The target, an ABM domain-containing protein from Actinomycetes, poses a mixed chemical problem. Its helices, strand and loops set greasy side chains such as Trp85, Met100, Phe101 and Phe103 beside the acids Glu86 and Glu90, and a binder must accommodate both. Structures and outcomes here are computed, not measured: each binding change reflects how a model judges that variant's interface.

Target: MSTERHIAIAQYRVKAGGEEKFKDVLRQHSATLRALGLITERPVEVFLGTERKLEGPFFVEIFEWAGGEEAVGLAHTHPQVTALWETIGELCEPRGGKPMFEFVGVAPLSLS

Starting nanobody: EVQLVESGGGLVQAGGSLRLSCVASGITIRGIIFAWYRQPPGNERDWVATILGKRTFYADSVKGRFTVSRDNAKNTLYLQMNSLEPEDTATYYCWDYFRLIWGQGTLVTVSS

Computed backbone of the complex, before any changes:
Amino acid sequence: MSTERHIAIAQYRVKAGGEEKFKDVLRQHSATLRALGLITERPVEVFLGTERKLEGPFFVEIFEWAGGEEAVGLAHTHPQVTALWETIGELCEPRGGKPMFEFVGVAPLSLS
Amino acid sequence: EVQLVESGGGLVQAGGSLRLSCVASGITIRGIIFAWYRQPPGNERDWVATILGKRTFYADSVKGRFTVSRDNAKNTLYLQMNSLEPEDTATYYCWDYFRLIWGQGTLVTVSS
Repeated sequence: MSTERHIAIAQYRVKAGGEEKFKDVLRQHSATLRALGLITERPVEVFLGTERKLEGPFFVEIFEWAGGEEAVGLAHTHPQVTALWETIGELCEPRGGKPMFEFVGVAPLSLS
Repeated sequence: EVQLVESGGGLVQAGGSLRLSCVASGITIRGIIFAWYRQPPGNERDWVATILGKRTFYADSVKGRFTVSRDNAKNTLYLQMNSLEPEDTATYYCWDYFRLIWGQGTLVTVSS
């Protein structure tokens, strides 16, 4: 049973002009993951951001996988999810020598 | 435990070719997103290529010379490197977006 990291931070380098379509695809993404039981009830958060020295739309999506590696594995093979990821790939671009999107796994850290 | 093992590196003259392999060990669900990165001596790790389903993406510096592919029956990711240049000298790593893990790396040295 994996207990390492359950929160994903996804970073997307979106092509200029594709922002509205990308937001629609992200709504479908979170709704699909939730309908399939692959993410927890933790609210999915989406941010518009900037990268130092790089111009262009930059989005961040944060969500929590339900059950760690098993949920991630199911997502990576599920036709509805993988079709959305391929669409996301079409709307994104490499930028500044970095890939079109990246995933980072994190866990809460208490500093109290 | 899941591990990615890169192989196929070595010494090659400029203009030559190499094919790198990345084999996932253990019983795992094959993800649809993998990447190759490289770390030149004394430098940071740089993105090289990504495969997402049937789509491929390349850094500008390797576009037209490198081809990423996968063989699901062998559980293997490949990087075909042609027209190699001394600037391609680096340790090459595969990255599994599914498990967020790196391989051990394979050294490619391109001599002039």

Numbering runs sequentially along each chain, not by an antibody scheme. Replacements are always in the binder, and each mutant is compared with the parent, the best design so far.

Does binding get better or worse with asparagine in place of Gly31, leucine in place of Arg55 and aspartate in place of Phe57? Better, the model predicts, and this mutant becomes the parent. In CDR2, position 55 trades a salt bridge with target Glu90 for packing on Gly89, while 57 moves from target Gly89 and Met100 to Pro94. Position 31 still only grazes target His76. The salt bridge appears dispensable.

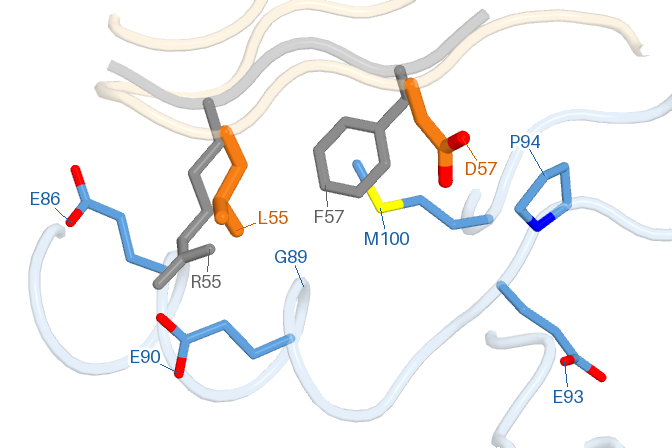
Leucine for Arg55 and aspartate for Phe57 near target Gly89, Glu90 and Pro94, with old side chains gray, new ones orange and target residues blue. Here and below, any dashes link polar atoms that lie close in one sampled model; only those that persist from model to model count as bonds in the text.

How would you classify the effect of valine in place of Ile32, asparagine in place of Gly53 and glutamate in place of Tyr97? Predicted binding is about unchanged, so the parent stays. Asn53 hydrogen-bonds to target Glu86, and position 97 shifts its backbone partner from target Phe101 to Phe103. Val32 loses target Thr82 and Trp85, so gains and losses may cancel.

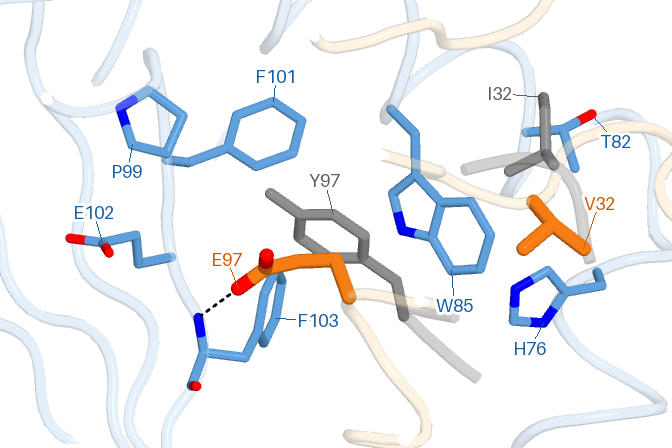
Glutamate for Tyr97 and valine for Ile32, with target His76, Trp85, Phe101 and Phe103.

What happens when the binder carries alanine in place of Leu52, phenylalanine in place of Leu55 and leucine in place of Phe98? Predicted binding deteriorates sharply. The model cannot place this mutant reliably, leaving no new contacts to read. Alanine is plausibly too short to cover target Trp85, Glu86 and Phe101 as Leu52 does.

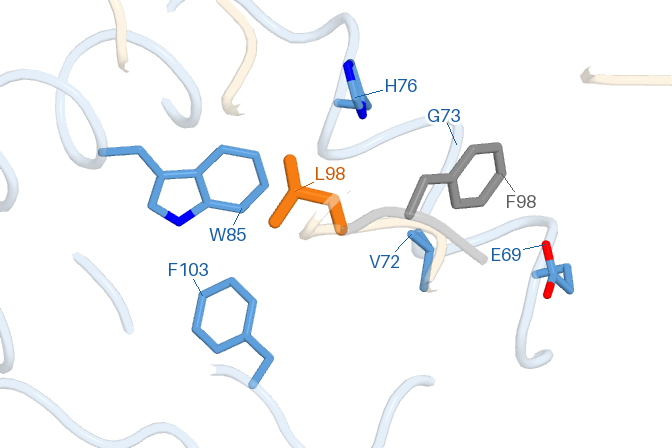
Leucine for Phe98, with target Val72, Gly73 and His76.

Tryptophan in place of Thr50, lysine in place of Leu55 and threonine in place of Asp57: good idea or bad? Bad by prediction, with a large drop. No trustworthy pose emerges. Thr50 sits against target Met100 in the parent, where tryptophan's bulk may not fit, though the other replacements could also contribute.

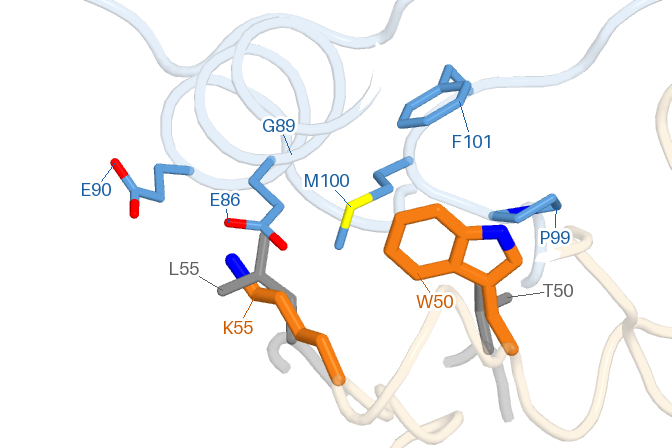
Lysine for Leu55 and tryptophan for Thr50, with target Gly89, Glu90 and Met100.

If built, would a mutant with leucine in place of Ile32 and serine in place of Gly53 beat the parent? Probably not; it is predicted to fall short. Ser53 hydrogen-bonds to target Glu86, but Leu32 gives up target Thr82, Trp85 and a backbone hydrogen bond to His76. The previous replacements at these positions make similar trades without a penalty, so contacts explain this only partly.

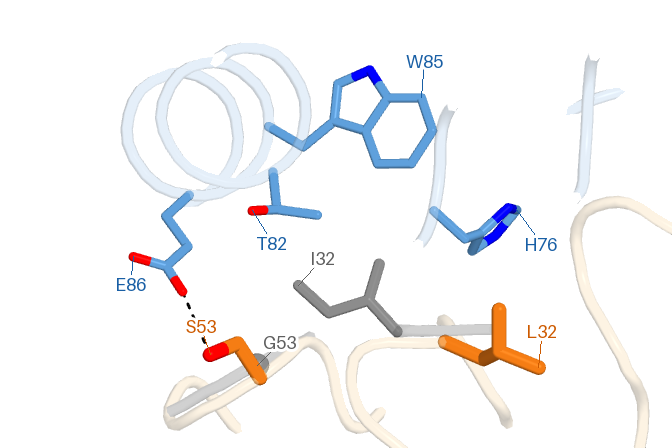
Leucine for Ile32 and serine for Gly53, with target His76, Trp85 and Glu86.

Is binding better or worse with serine in place of Arg30 and glycine in place of Asn31? Worse, the model suggests. Both CDR1 positions merely brush the target before and after, while binder Phe98 shifts from target Glu69 and Gly73 toward Trp85 and Phe103. The effect may be indirect, through loop shape.

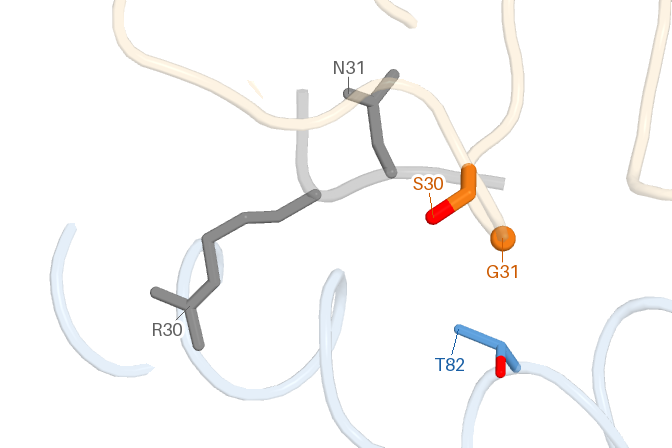
Serine for Arg30 and glycine for Asn31 near target Thr82, with the old binder laid onto the new pose.

How would you classify arginine in place of Leu55, phenylalanine in place of Asp57 and glutamine in place of Leu100? Predicted binding decreases. The salt bridge to target Glu90 returns, while Gln100 swaps packing on target Phe103 for a hydrogen bond to its backbone. Such polar contacts may not repay the cost of shedding water.

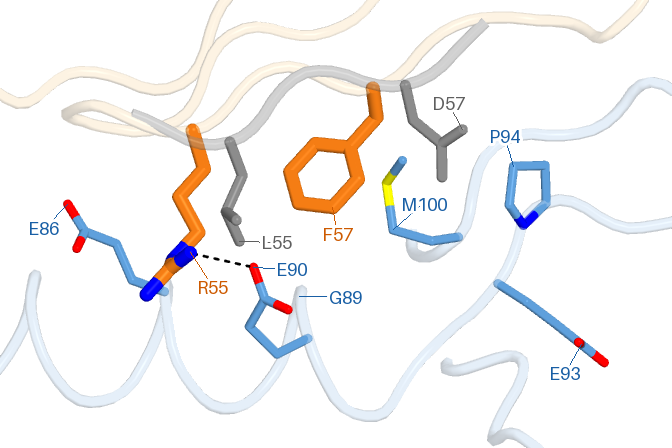
Arginine for Leu55 and phenylalanine for Asp57, with target Gly89, Glu90 and Met100.

What becomes of binding with asparagine in place of Arg30, arginine in place of Leu52 and serine in place of Phe98? It is predicted to deteriorate greatly, and the model finds no dependable arrangement. Two hydrophobic contacts turn polar at once, plausibly removing the cover for target Trp85 and Phe101 and for the helix around Val72.

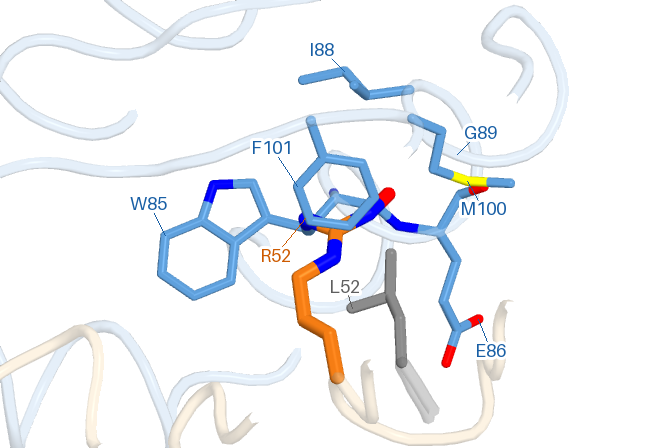
Arginine for Leu52, with target Trp85, Glu86 and Phe101.

Isoleucine in place of both Tyr97 and Leu100: good idea or bad? Bad, as computed binding drops. In CDR3, Ile97 keeps target Phe103 but loses Phe101, including the backbone hydrogen bond. Ile100 no longer holds target Phe103 or Val104. Isoleucine branches close to the backbone, so shape seems to matter beyond greasiness.

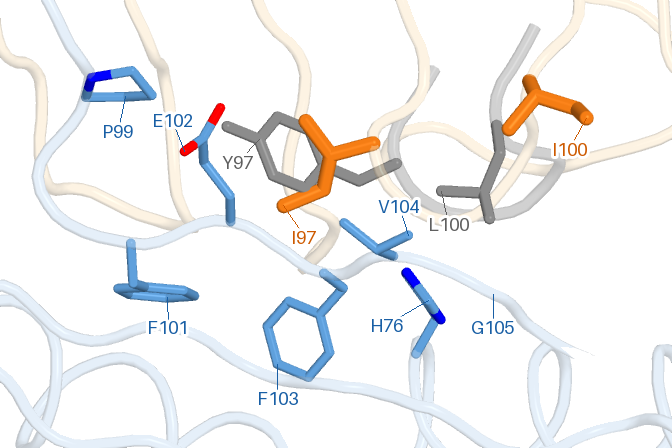
Isoleucine for Tyr97 and Leu100, with target Phe101, Phe103 and Val104.

Would lysine in place of Arg30, tryptophan in place of Asp57 and methionine in place of Phe98 beat the parent? Yes, the model predicts, and all three carry forward. Trp57 spans target Gly89, Pro94 and Met100, where aspartate reaches only Pro94. Flexible Met98 keeps target His76 and leaves Glu69, Val72 and Gly73 for Trp65, Trp85 and Phe103. Lys30 makes no lasting contact. Broader hydrophobic burial is the likely explanation.

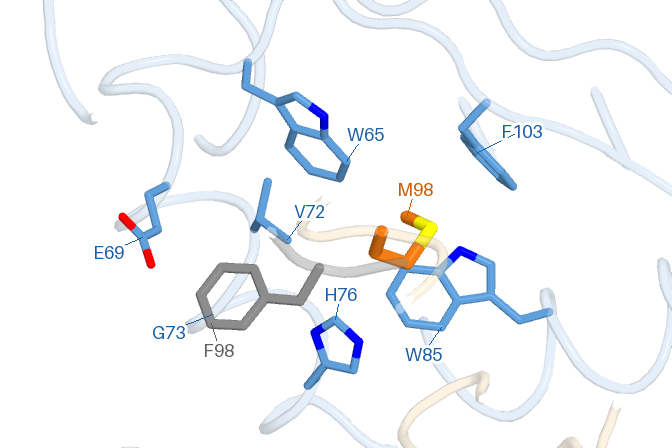
Methionine for Phe98, with target Trp65, His76, Trp85 and Phe103.

Does binding get better or worse with valine in place of Ile33, arginine in place of Tyr97 and isoleucine in place of Leu100? Much worse, by prediction. Val33 keeps target Phe101, but Arg97 only skims Phe103, abandoning Pro99 and Phe101, and Ile100 again disengages. CDR3 appears to lose its grip on the target strand.

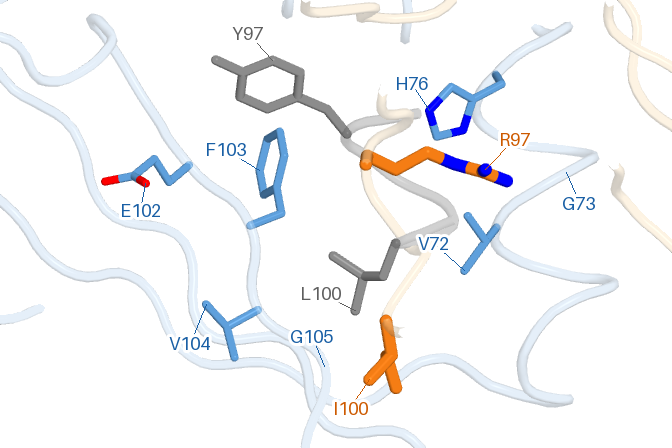
Arginine for Tyr97 and isoleucine for Leu100, with target Phe103 and Val104.

How would you classify histidine in place of Leu52, tyrosine in place of Leu55 and phenylalanine in place of Tyr97? Predicted binding decreases steeply. His52 adds a hydrogen bond to the target's Glu86 backbone, and Tyr55 bonds to Glu90 but loses Glu86 and Gly89. Phe97 keeps target Pro99 and Phe101 while exchanging Phe103 for Glu102. Polar rings may fit this helix poorly, though contacts hardly explain so large a fall.

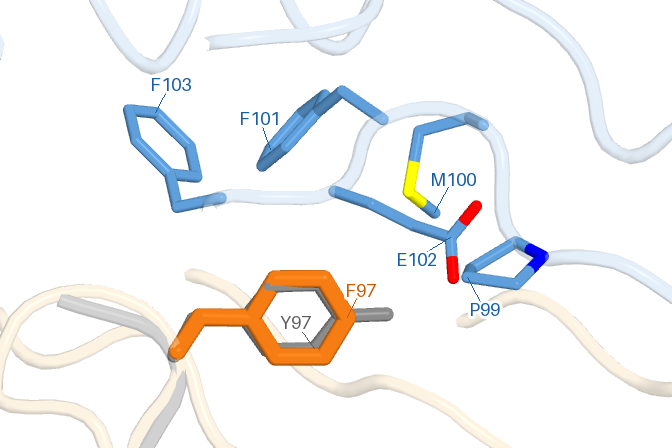
Phenylalanine for Tyr97, with target Pro99, Phe101 and Phe103.

What happens with alanine in place of Ile32 and leucine in place of Phe34? Predicted binding improves, making this the parent. Ala32 eases off target His76, and position 34 has no stable contact either way. Meanwhile binder Ile33 regains target Trp85, and binder Arg99 packs against and hydrogen-bonds to His76. Smaller side chains may let their neighbors settle closer.

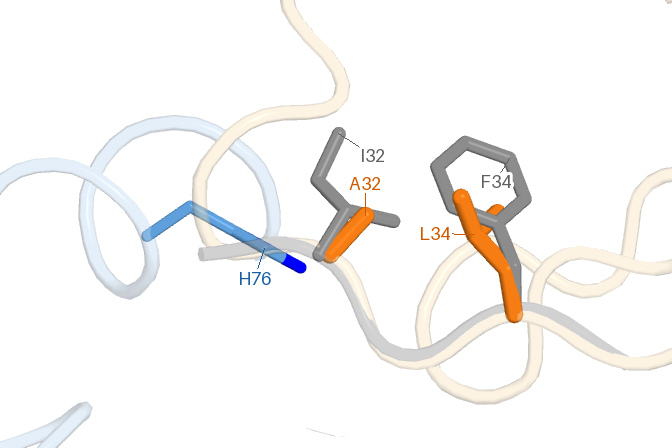
Alanine for Ile32 and leucine for Phe34, with target His76.

Serine in place of Ala32 and phenylalanine in place of Leu52: good idea or bad? Neither; modelled binding holds steady, and the parent stays. Ser32 likewise just grazes target His76. Phe52 keeps target Trp85 and Glu86 and trades Phe101 for Thr82, suggesting that another sizeable nonpolar residue can serve here.

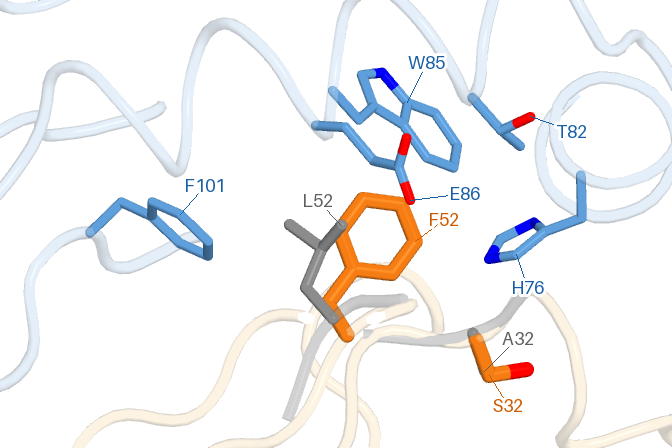
Phenylalanine for Leu52 and serine for Ala32, with target His76, Thr82, Trp85 and Phe101.

Would aspartate in place of Ile33 and arginine in place of both Leu52 and Tyr97 outdo the parent? No; it is expected to fall far short. Asp33 loses its packing on target Trp85 and Phe101, Arg52 retains only Trp85, and Arg97 keeps just Phe101 and Phe103. Three charges around this aromatic patch are probably costly to bury.

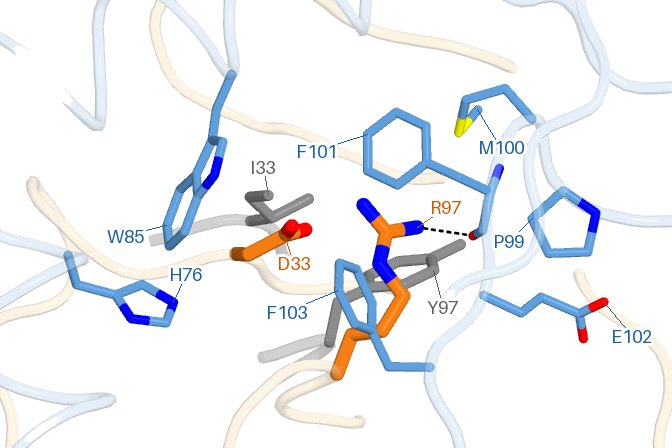
Arginine for Tyr97 and aspartate for Ile33, with target Trp85, Phe101 and Phe103.

Is binding better or worse with leucine in place of Ile33 and phenylalanine in place of Tyr97? Most likely neither, the model says, so the parent stands. Leu33 keeps target Phe101 but loses Trp85, and Phe97 still covers target Pro99, Phe101 and Phe103. The hydroxyl seems expendable, which points to His52 or Tyr55 in the earlier Phe97 mutant's decline.

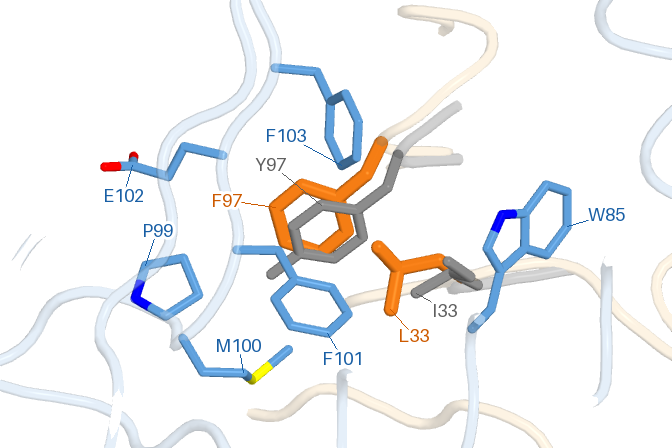
Phenylalanine for Tyr97 and leucine for Ile33, with target Trp85, Phe101 and Phe103.

How would you classify tyrosine in place of both Trp57 and Trp95, with arginine in place of Leu100? Predicted binding is essentially unchanged, and none is kept. Tyr57 retains target Pro94 and Met100 and hydrogen-bonds to the Gly89 backbone. Position 95 remains marginal, and Arg100 keeps target Val104 but not Phe103, perhaps using its long nonpolar stem.

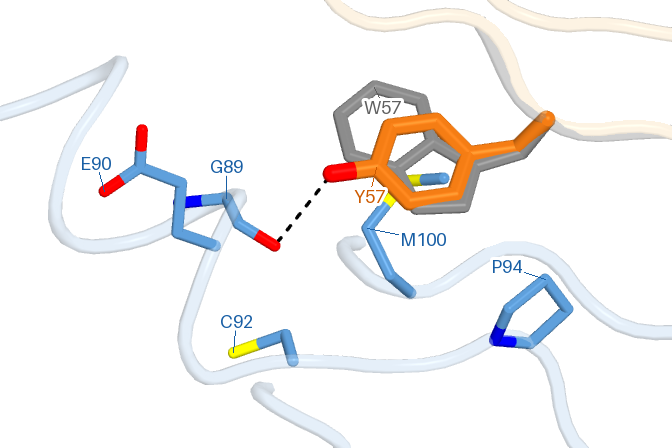
Tyrosine for Trp57, with target Gly89, Pro94 and Met100.

What happens with valine in place of Ile33 and alanine in place of Thr50? Predicted binding stays level, so the parent remains. Val33 loses target Trp85 but holds Phe101, and Ala50 still meets target Met100. Both positions appear to tolerate modest trimming.

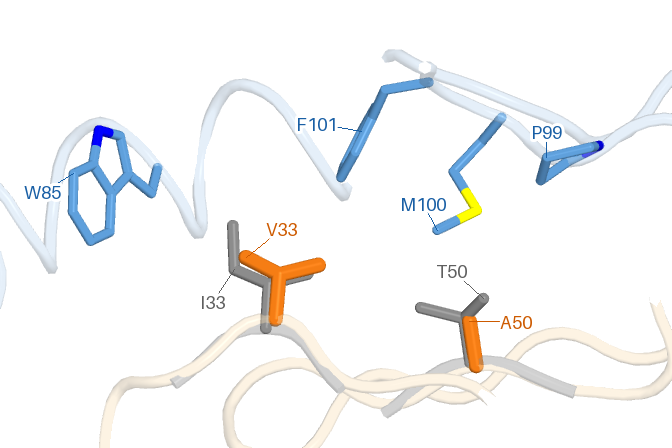
Valine for Ile33 and alanine for Thr50, with target Trp85, Met100 and Phe101.

The best design overall carries Lys30, Asn31, Ala32, Leu34, Leu55, Trp57 and Met98. Its modelled interface is confident, and it is predicted to bind far better than the start.

Final nanobody: EVQLVESGGGLVQAGGSLRLSCVASGITIKNAILAWYRQPPGNERDWVATILGKLTWYADSVKGRFTVSRDNAKNTLYLQMNSLEPEDTATYYCWDYMRLIWGQGTLVTVSS

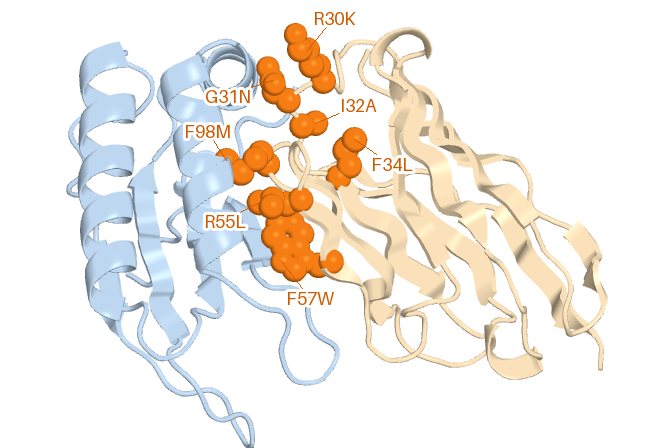
The whole final complex, with the target pale blue, the binder pale orange and side chains that differ from the start as orange spheres.

The predictions favor well-fitted nonpolar cover for this target. Binder positions 33 and 52 suit hydrophobic side chains against target Trp85 and Phe101, with methionine at 98 reaching Trp65, Trp85 and Phe103. Binder Trp47, a small residue at 50 and tryptophan or tyrosine at 57 cover the target loop from Pro94 to Met100, beside Leu55 on the helix. An aromatic ring at 97 and leucine at 100 suit the target strand, while a small residue at 32 accompanies binder Arg99's hold on target His76.

Because replacements come in groups, individual warnings are inferences. The predictions argue against arginine at 52 or 97, aspartate at 33, alanine or histidine at 52, tryptophan at 50 and isoleucine at 100. No mutant that adds a hydrogen bond or salt bridge to target Glu86 or Glu90 is predicted to beat its parent.